# Exploring a minibinder against a DUF3892 protein

The target is a DUF3892 domain-containing protein from Pseudomonadota.

Target sequence: MSNSPDYWISSIRMNQARTHIEQLKIHKNTGNSAGDAEVHARQIIVNSIKQNITFTTIYAANGQWNAGKPVYVIPINGIEFLKTVADNKLVDNLDNLPEF

Starting binder sequence: MSEVDREVERFLRLFRRFAELLGRPDASDEEIEEVRLEIEEALYRTGLSREYRESFRDFLRQMARQRRFDPEGIREIFLEVSRHFLEEMRRRAQ

Predicted structure:
Amino acid sequence: MSNSPDYWISSIRMNQARTHIEQLKIHKNTGNSAGDAEVHARQIIVNSIKQNITFTTIYAANGQWNAGKPVYVIPINGIEFLKTVADNKLVDNLDNLPEF
Amino acid sequence: MSEVDREVERFLRLFRRFAELLGRPDASDEEIEEVRLEIEEALYRTGLSREYRESFRDFLRQMARQRRFDPEGIREIFLEVSRHFLEEMRRRAQ
């Protein structure tokens, strides 16, 4: 099944206390390439996902970009987390994305 | 027996069915939608906060929409979240 998201997420910026993702760097999926980088606050990405906009991580390896994993908003005990995996942790987890 | 136990059992049945459909490539959108709407209706009657109920509802819609992109991951994530939901339901009943 095709994994073609609306946007790619390439990197994150944590808040100073490193308790959550504060900003994300994203790129519009144009079908042939990733668009220009856009930096958005965490809540903008959360709201976008709730509005049926899809995101997948993207990473650089071997001189090229590779698709990663879909990103979900996960509600646990009334708190919403951004995650790519079921990891039983109460923190955001976008799997080894570099920080900017 | 108890009202809480009966409510938890209903969510368990619905969650198991939903997880099964999420992991099955041949499940139709109609089958998914039917179970999702049953869960949403049951959510309305819980004692959980409005914010939590709405967040979980949005999560169910997200799972249904994205099931084709990552069916194994979607099912695992749904099972984790549903477990926390049931734990919260039991905790509030105390």
């Amino acid at each position: 099944m095709s994994n073609s998201p609306d946007y790619w997420i390439s990197s994150i910026r944590m808040n100073q206390a490193r308790t959550h993702i504060e900003q994300l760097k994203i790129h519009k999926n144009t079908g042939n390439s990733a668009g220009d980088a856009e930096v958005h606050a965490r809540q903008i990405i959360v709201n976008s996902i709730k509005q049926n906009i899809t995101f997948t991580t993207i990473y650089a390896a071997n001189g090229q970009w590779n698709a990663g994993k879909p990103v979900y908003v996960i509600p646990i005990n009334g708190i919403e987390f951004l995650k790519t995996v079921a990891d039983n942790k109460l923190v955001d987890n976008l799997d080894n994305l570099p920080e900017f | 027996m108890s009202e809480v136990d009966r409510e938890v059992e209903r969510f368990l049945r619905l969650f198991r069915r939903f997880a099964e459909l999420l992991g099955r490539p041949d499940a139709s959108d109609e089958e998914i939608e039917e179970v999702r709407l049953e869960i949403e209706e049951a959510l309305y009657r819980t004692g959980l906060s409005r914010e939590y109920r709405e967040s979980f509802r949005d999560f169910l819609r997200q799972m249904a929409r994205q099931r084709r992109f990552d069916p194994e991951g979607i099912r695992e994530i749904f099972l984790e979240v549903s477990r926390h939901f049931l734990e919260e339901m039991r905790r509030r009943a105390q």

All structures and changes in binding described here come from computation, not measurement.

## I77L

In helix 4 of the binder, I77 rests against target Y72, I74, V85 and A86. Can its isomer leucine do the same job?

I77L is expected to reduce affinity sharply, so the starting design remains the parent sequence, on which the next variant is built. Leucine keeps the other partners but misses target V85, and binder I74 loses target Y72. The fit probably depends on where the side chain branches, as well as on its hydrophobicity.

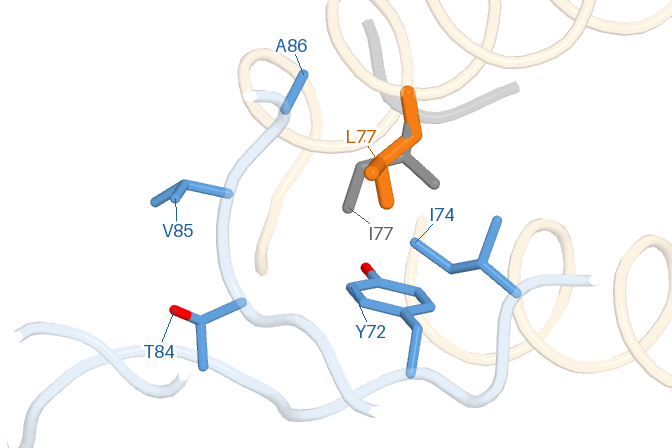
I77L near target Y72, I74, V85 and A86, with the old side chain gray, the new one orange and target residues blue. Each close-up shows one of several predicted models, with close polar atoms joined by dashes; the description keeps to bonds found in a majority of the models.

## Q62A

Binder Q62, in helix 3, lies against target I49 and Y72 and hydrogen-bonds to the backbone of V73. What happens when it shrinks to alanine?

The replacement is expected to hurt binding and is dropped. Alanine makes no lasting contact with the target. Glutamine likely suits this spot because it combines reach with an amide that can pair with the target's backbone.

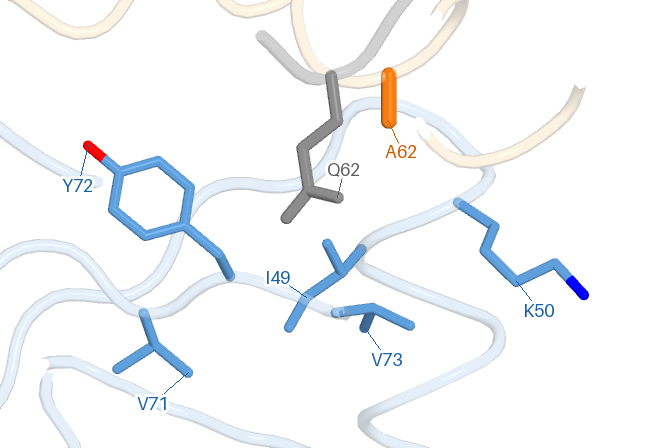
Q62A beside target I49, Y72 and V73.

## Q62K + D70Q + V81F

Here binder Q62 becomes lysine, loop residue D70, which touches target P70, becomes glutamine, and V81 in helix 4, which meets target I74 and P75, becomes phenylalanine. How does the combination fare?

It is expected to hurt binding badly, and the parent sequence stays. The variant cannot be placed reliably on the target. Losing the glutamine's backbone bond or crowding position 81 could be responsible, but the effects cannot be separated.

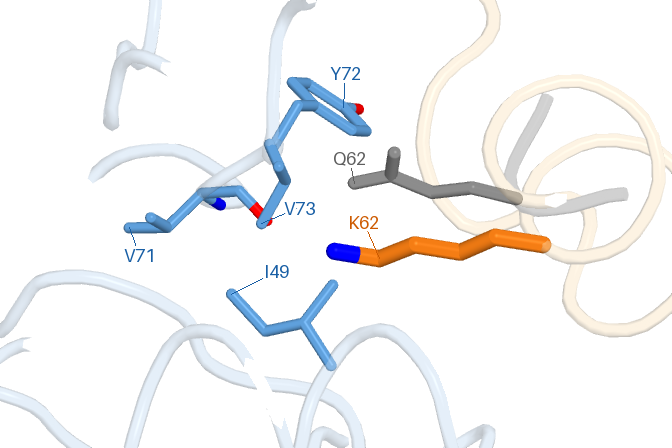
Q62K overlaid on the parent pose, near target I49, Y72 and V73.

## S55K

S55, in the binder's helix 3, hydrogen-bonds to target E80. What does a positively charged lysine do opposite this acid?

S55K is expected to reduce affinity greatly and is discarded. Lysine finds no stable partner and the binder shifts, with its Q66 and I74 leaving target Y72 and its F69 leaving target N3. A site suited to serine may simply lack room for a long side chain, whatever its charge.

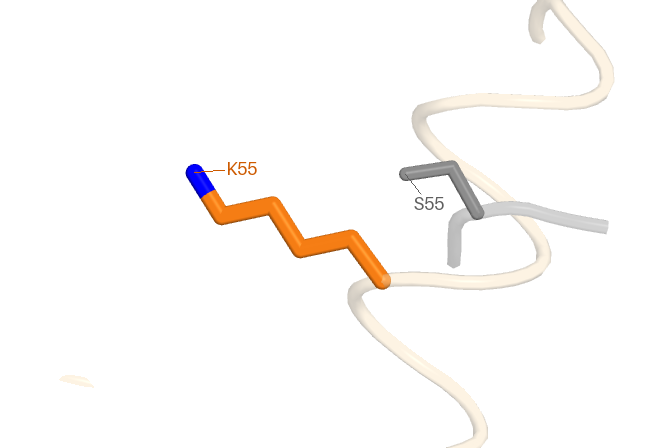
S55K, with the old binder superimposed on the new pose.

## D58N + D70I + I77K

Binder D58, in helix 3, grazes target K50, while D70 touches target P70 and I77 covers the hydrophobic patch around target I74. What if they become asparagine, isoleucine and lysine, respectively?

Together they are expected to hurt binding severely, and none is kept. N58 leans on target K50, and I70 retains target P70. K77 bonds to the backbone of target T84 but gives up target I74 and V85. The bond between binder S55 and target E80 also disappears. Putting a charge on a hydrophobic patch is one plausible cost.

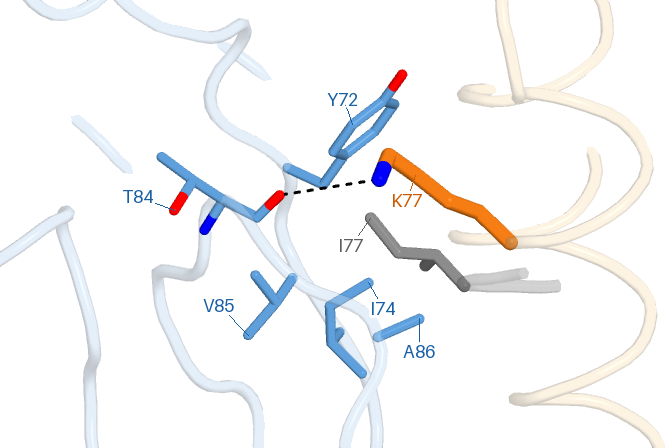
I77K among target Y72, I74, T84, V85 and A86.

## F59M + Q62M + E80G

Binder F59, in helix 3, sits on target P75, and Q62 bonds to target V73. In helix 4, the binder's own E80 touches target A86 and N88 and bonds to the backbone of D87 and N88. How do methionines at 59 and 62 and glycine at 80 compare?

This variant is expected to reduce affinity substantially and is set aside. No dependable bound arrangement emerges. Removing an aromatic ring along with the backbone-bonding groups may strip away too much of what positions the binder.

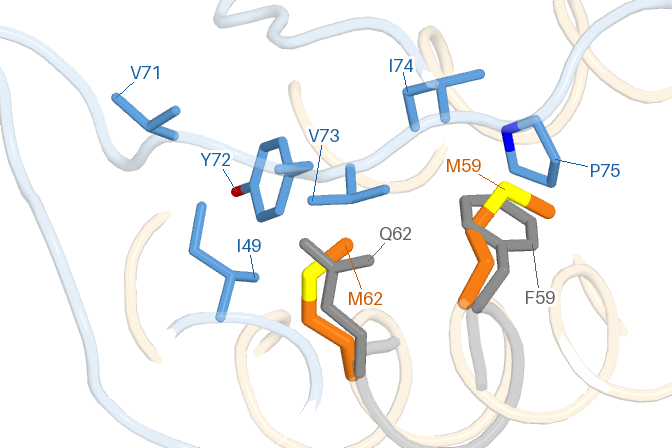
Q62M and F59M near target I49, Y72, V73, I74 and P75.

## D58I + R65Y + E76L

In helix 3, binder D58 brushes target K50 and R65 hydrogen-bonds to target N52. In helix 4, E76 only just reaches target A86. What comes of exchanging these charges for isoleucine, tyrosine and leucine?

The set is expected to hurt binding, so the parent sequence stands. I58 contacts target K50, Y65 touches target N52 without the hydrogen bond, and L76 has no regular partner. Binder E80 also loses its bonds to the target backbone. The added packing may not repay the lost polar contacts.

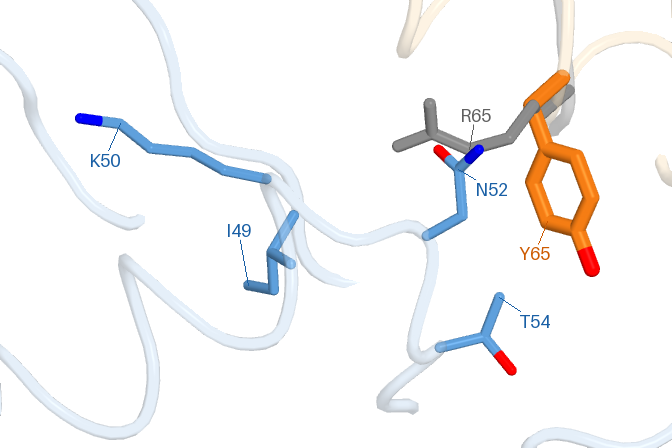
R65Y beside target I49, K50, N52 and T54.

## I74L

The binder's I74, in helix 4, presses against target Y72. Does switching to leucine matter here?

Affinity is expected to stay about the same, and the parent sequence keeps isoleucine. Leucine meets the same tyrosine, which suggests that this position is less particular about branching than binder position 77.

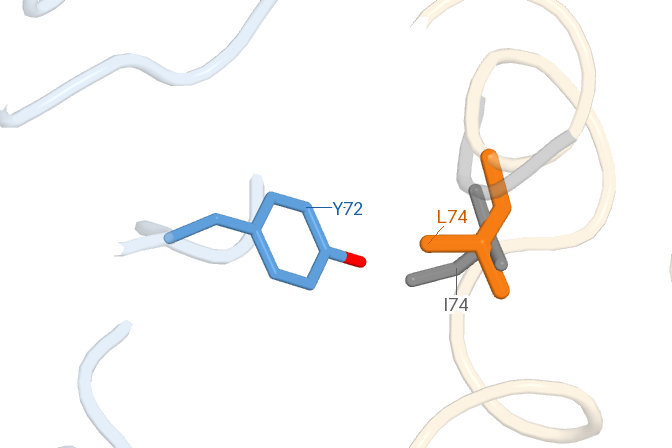
I74L next to target Y72.

## R68F

Binder R68, late in helix 3, has no persistent contact with the target. What does phenylalanine do there?

R68F is expected to reduce affinity markedly and is not retained. The ring finds no lasting partner either, yet other contacts rearrange: binder Q62 trades packing on target Y72 for V73, and binder I77 loses target V85 and A86. Contacts at position 68 do not explain the result, so the effect may be indirect.

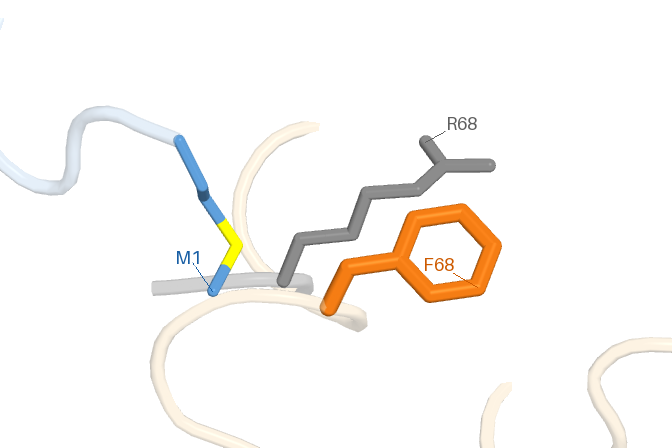
R68F with target M1.

## S55V + D70K + E76K

Binder S55 bonds to target E80, D70 touches target P70, and E76 skims target A86. What follows when the serine becomes valine and both acids become lysine?

These replacements are expected to hurt binding considerably and are abandoned. V55 nestles against target P75, G78 and E80 but has no hydroxyl for a hydrogen bond. K70 lets go of the target, and K76 remains marginal. Binder D58 gains a salt bridge to target K50, while I77 loses target I74 and V85. The missing serine bond and thinner hydrophobic packing may both contribute.

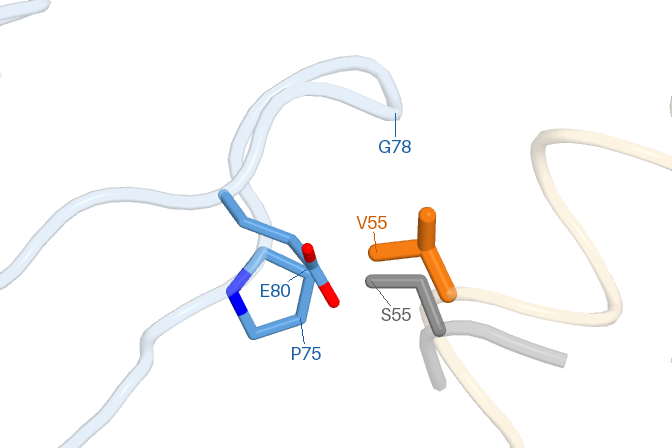
S55V near target P75, G78 and E80.

## Y52F

Y52, early in the binder's helix 3, lies against target loop residues N77 and G78. What happens if phenylalanine takes its place, removing only the hydroxyl?

Y52F is expected to reduce affinity steeply, so tyrosine stays. The ring keeps target N77 but loses G78. Farther away, binder I77 leaves target V85, and binder E80 loses its bonds to the target backbone. The hydroxyl may help seat this end of the helix against the loop.

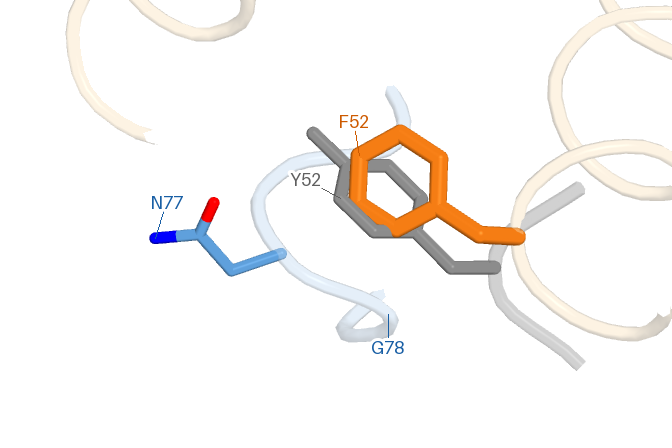
Y52F beside target N77 and G78.

## F59I

The ring of binder F59 rests on target P75. Can isoleucine, also hydrophobic, stand in for it?

The replacement is expected to hurt binding greatly and is rejected. With no trustworthy pose, its contacts are unknown. Aromatic faces often stack well on proline, and a smaller, branched side chain probably cannot reproduce that fit.

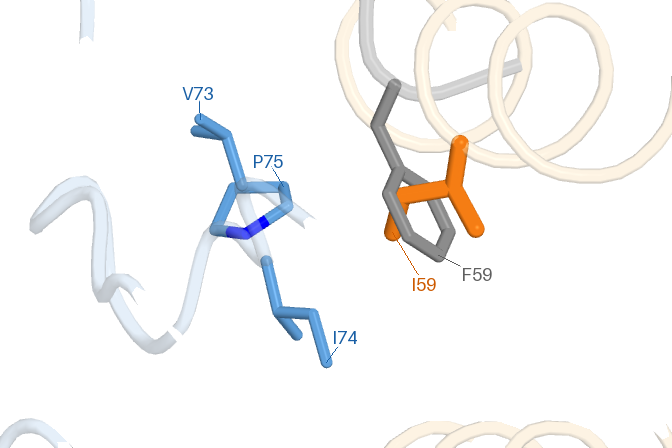
F59I near target V73, I74 and P75.

## F59S

What if binder F59, the partner of target P75, becomes a small, polar serine?

This too is expected to reduce affinity drastically, leaving the parent sequence unchanged. Again the binder's placement is uncertain. Together with the isoleucine and methionine variants, this suggests a need for a broad aromatic surface here, although methionine was never tried alone.

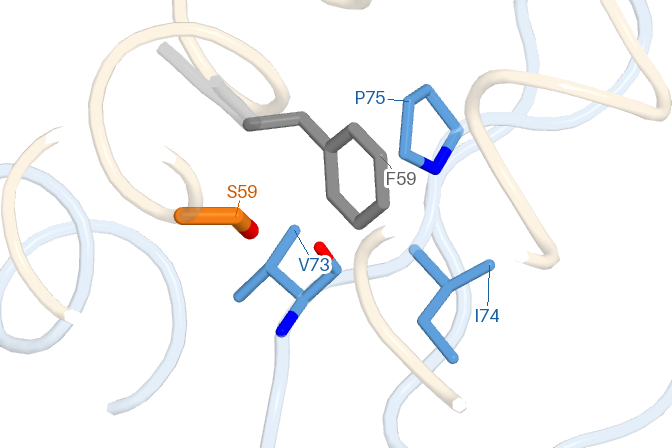
F59S overlaid on the parent pose, near target V73, I74 and P75.

## V81G

Binder V81, in helix 4, contacts target I74 and P75. What is the effect of removing its side chain with glycine?

V81G is expected to enhance affinity, and the variant becomes the parent sequence. Glycine hardly touches those residues, and binder I77 loses target A86. However, binder Y52 now reaches target P75, and D58 forms a salt bridge with target K50. Glycine usually destabilizes a helix, but here less bulk may let neighboring helix 3 settle against the target. That would also fit the earlier variant containing the bulky V81F.

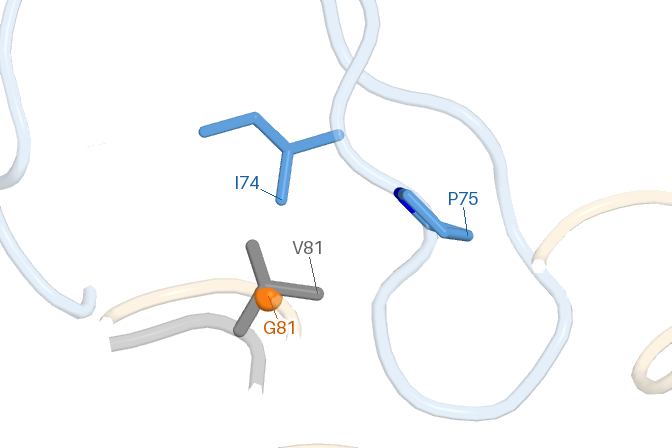
V81G opposite target I74 and P75.

## F59V + E80Q + E88N

In the new parent sequence, binder F59 covers target I74 and P75, and binder E80 adds a salt bridge with target K83 to its backbone bonds. E88, farther along helix 4, grazes target N77. How do valine, glutamine and asparagine serve at these respective positions?

The combination is expected to hurt binding badly and goes no further. It yields no reliable pose. Loss of the ring fits the other results at position 59, though neutralizing the salt bridge could also matter.

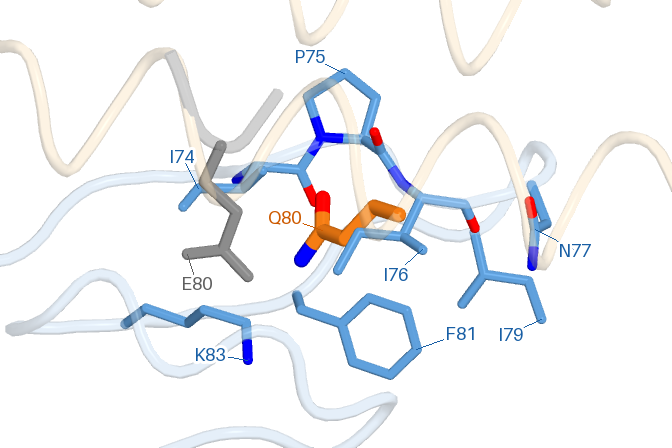
E80Q overlaid on the parent pose, with target I74, P75, I76 and K83.

## H84D

Binder H84, in helix 4, leans on target I76. What does aspartate make of this site?

H84D is expected to reduce affinity strongly, so histidine is retained. No clear binding geometry is found. A short, charged carboxylate is probably a poor substitute for a ring lying against a hydrophobic side chain.

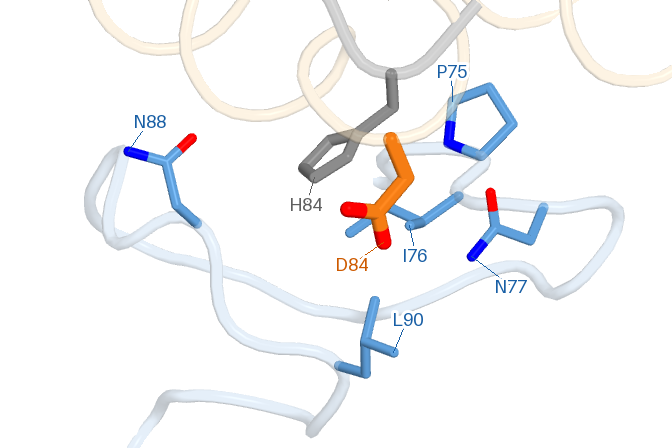
H84D overlaid on the parent pose, near target I76, N77 and N88.

## F11L + Q66M + F69M

Binder F11, in helix 1, has no regular target partner. In helix 3, Q66 touches target T54 and Y72, while F69 spans target N3, S4, P5, T54 and P70. What happens with leucine at 11 and methionines at 66 and 69?

The trio is expected to help binding, and all three join V81G in the parent sequence. L11 stays out of contact, M66 keeps target Y72, and M69 keeps all its partners except target S4. Binder R65 gains hydrogen bonds to target N52 and the backbone of I49, while binder E80 loses some packing. Flexible methionines may mold to this surface, but no single replacement can take the credit.

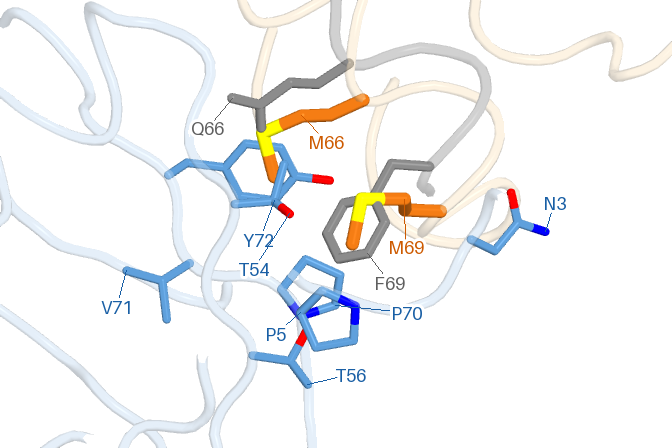
F69M and Q66M near target N3, P5, T54, P70 and Y72.

## R65Q

Binder R65 now bonds to target N52 and the backbone of I49. How does a shorter, neutral glutamine compare?

R65Q is expected to leave affinity essentially unchanged, and arginine is carried forward. Glutamine still rests on target N52 but makes neither bond. Those bonds may bring little net benefit, perhaps because water can satisfy the same groups.

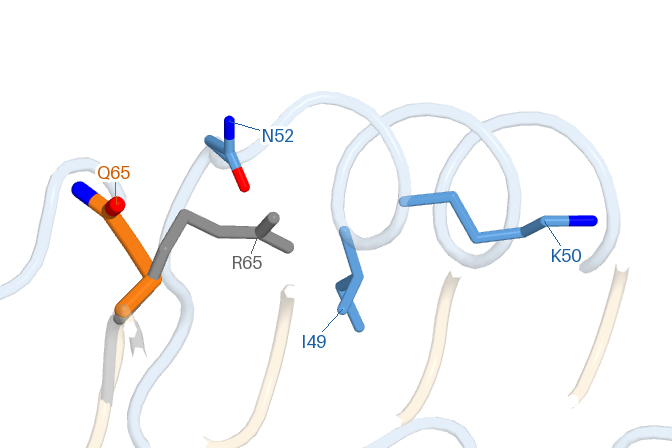
R65Q beside target I49, K50 and N52.

## Y52D + R65G + D70N

Binder Y52 lies on target P75, N77 and G78 and bonds to the backbone of N77. R65 engages target I49 and N52, and D70 touches target P70 and hydrogen-bonds to Y72. What if they become aspartate, glycine and asparagine, respectively?

The variant is expected to hurt binding severely and is not adopted. Its position on the target is unresolved. Given Y52F, losing the tyrosine is a likely contributor, and glycine might also loosen helix 3.

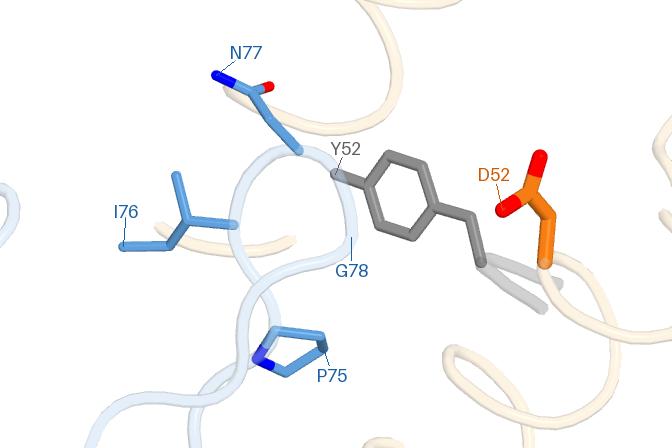
Y52D overlaid on the parent pose, near target P75, N77 and G78.

## The resulting design

The best design carries F11L + Q66M + F69M + V81G. Together these replacements are expected to enhance affinity greatly over the start, and the interface is predicted with confidence.

Final binder sequence: MSEVDREVERLLRLFRRFAELLGRPDASDEEIEEVRLEIEEALYRTGLSREYRESFRDFLRQMARMRRMDPEGIREIFLEGSRHFLEEMRRRAQ

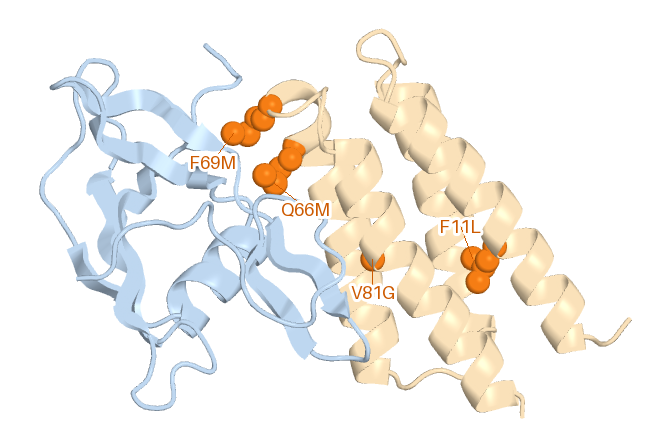
The whole final complex, with the target pale blue, the binder pale orange and side chains that differ from the start as orange spheres.

## What this target wants from a binder

The predictions favor helices 3 and 4 fitted closely around the target strand from Y72 to I76. On the binder, that means phenylalanine at 59 against target P75, tyrosine at 52 beside the following loop, isoleucine at 77 on the hydrophobic patch, and histidine rather than aspartate at 84. Position 81 does better with glycine than valine. Methionines at 66 and 69 are favored as a set with leucine at 11.

Around this core, the predictions favor polar side chains of the right length: serine at 55 for target E80 and glutamine at 62 for the backbone of target V73. Binder D58, D70 and E80 add polar contacts, though none was changed alone. Leucine at 74 and glutamine at 65 appear tolerated.

The changes to avoid are removing the ring at 59 or the hydroxyl at 52, enlarging 55, trimming 62 and reshaping 77. Even a position without a direct contact deserves care, since phenylalanine at 68 is expected to reduce affinity sharply.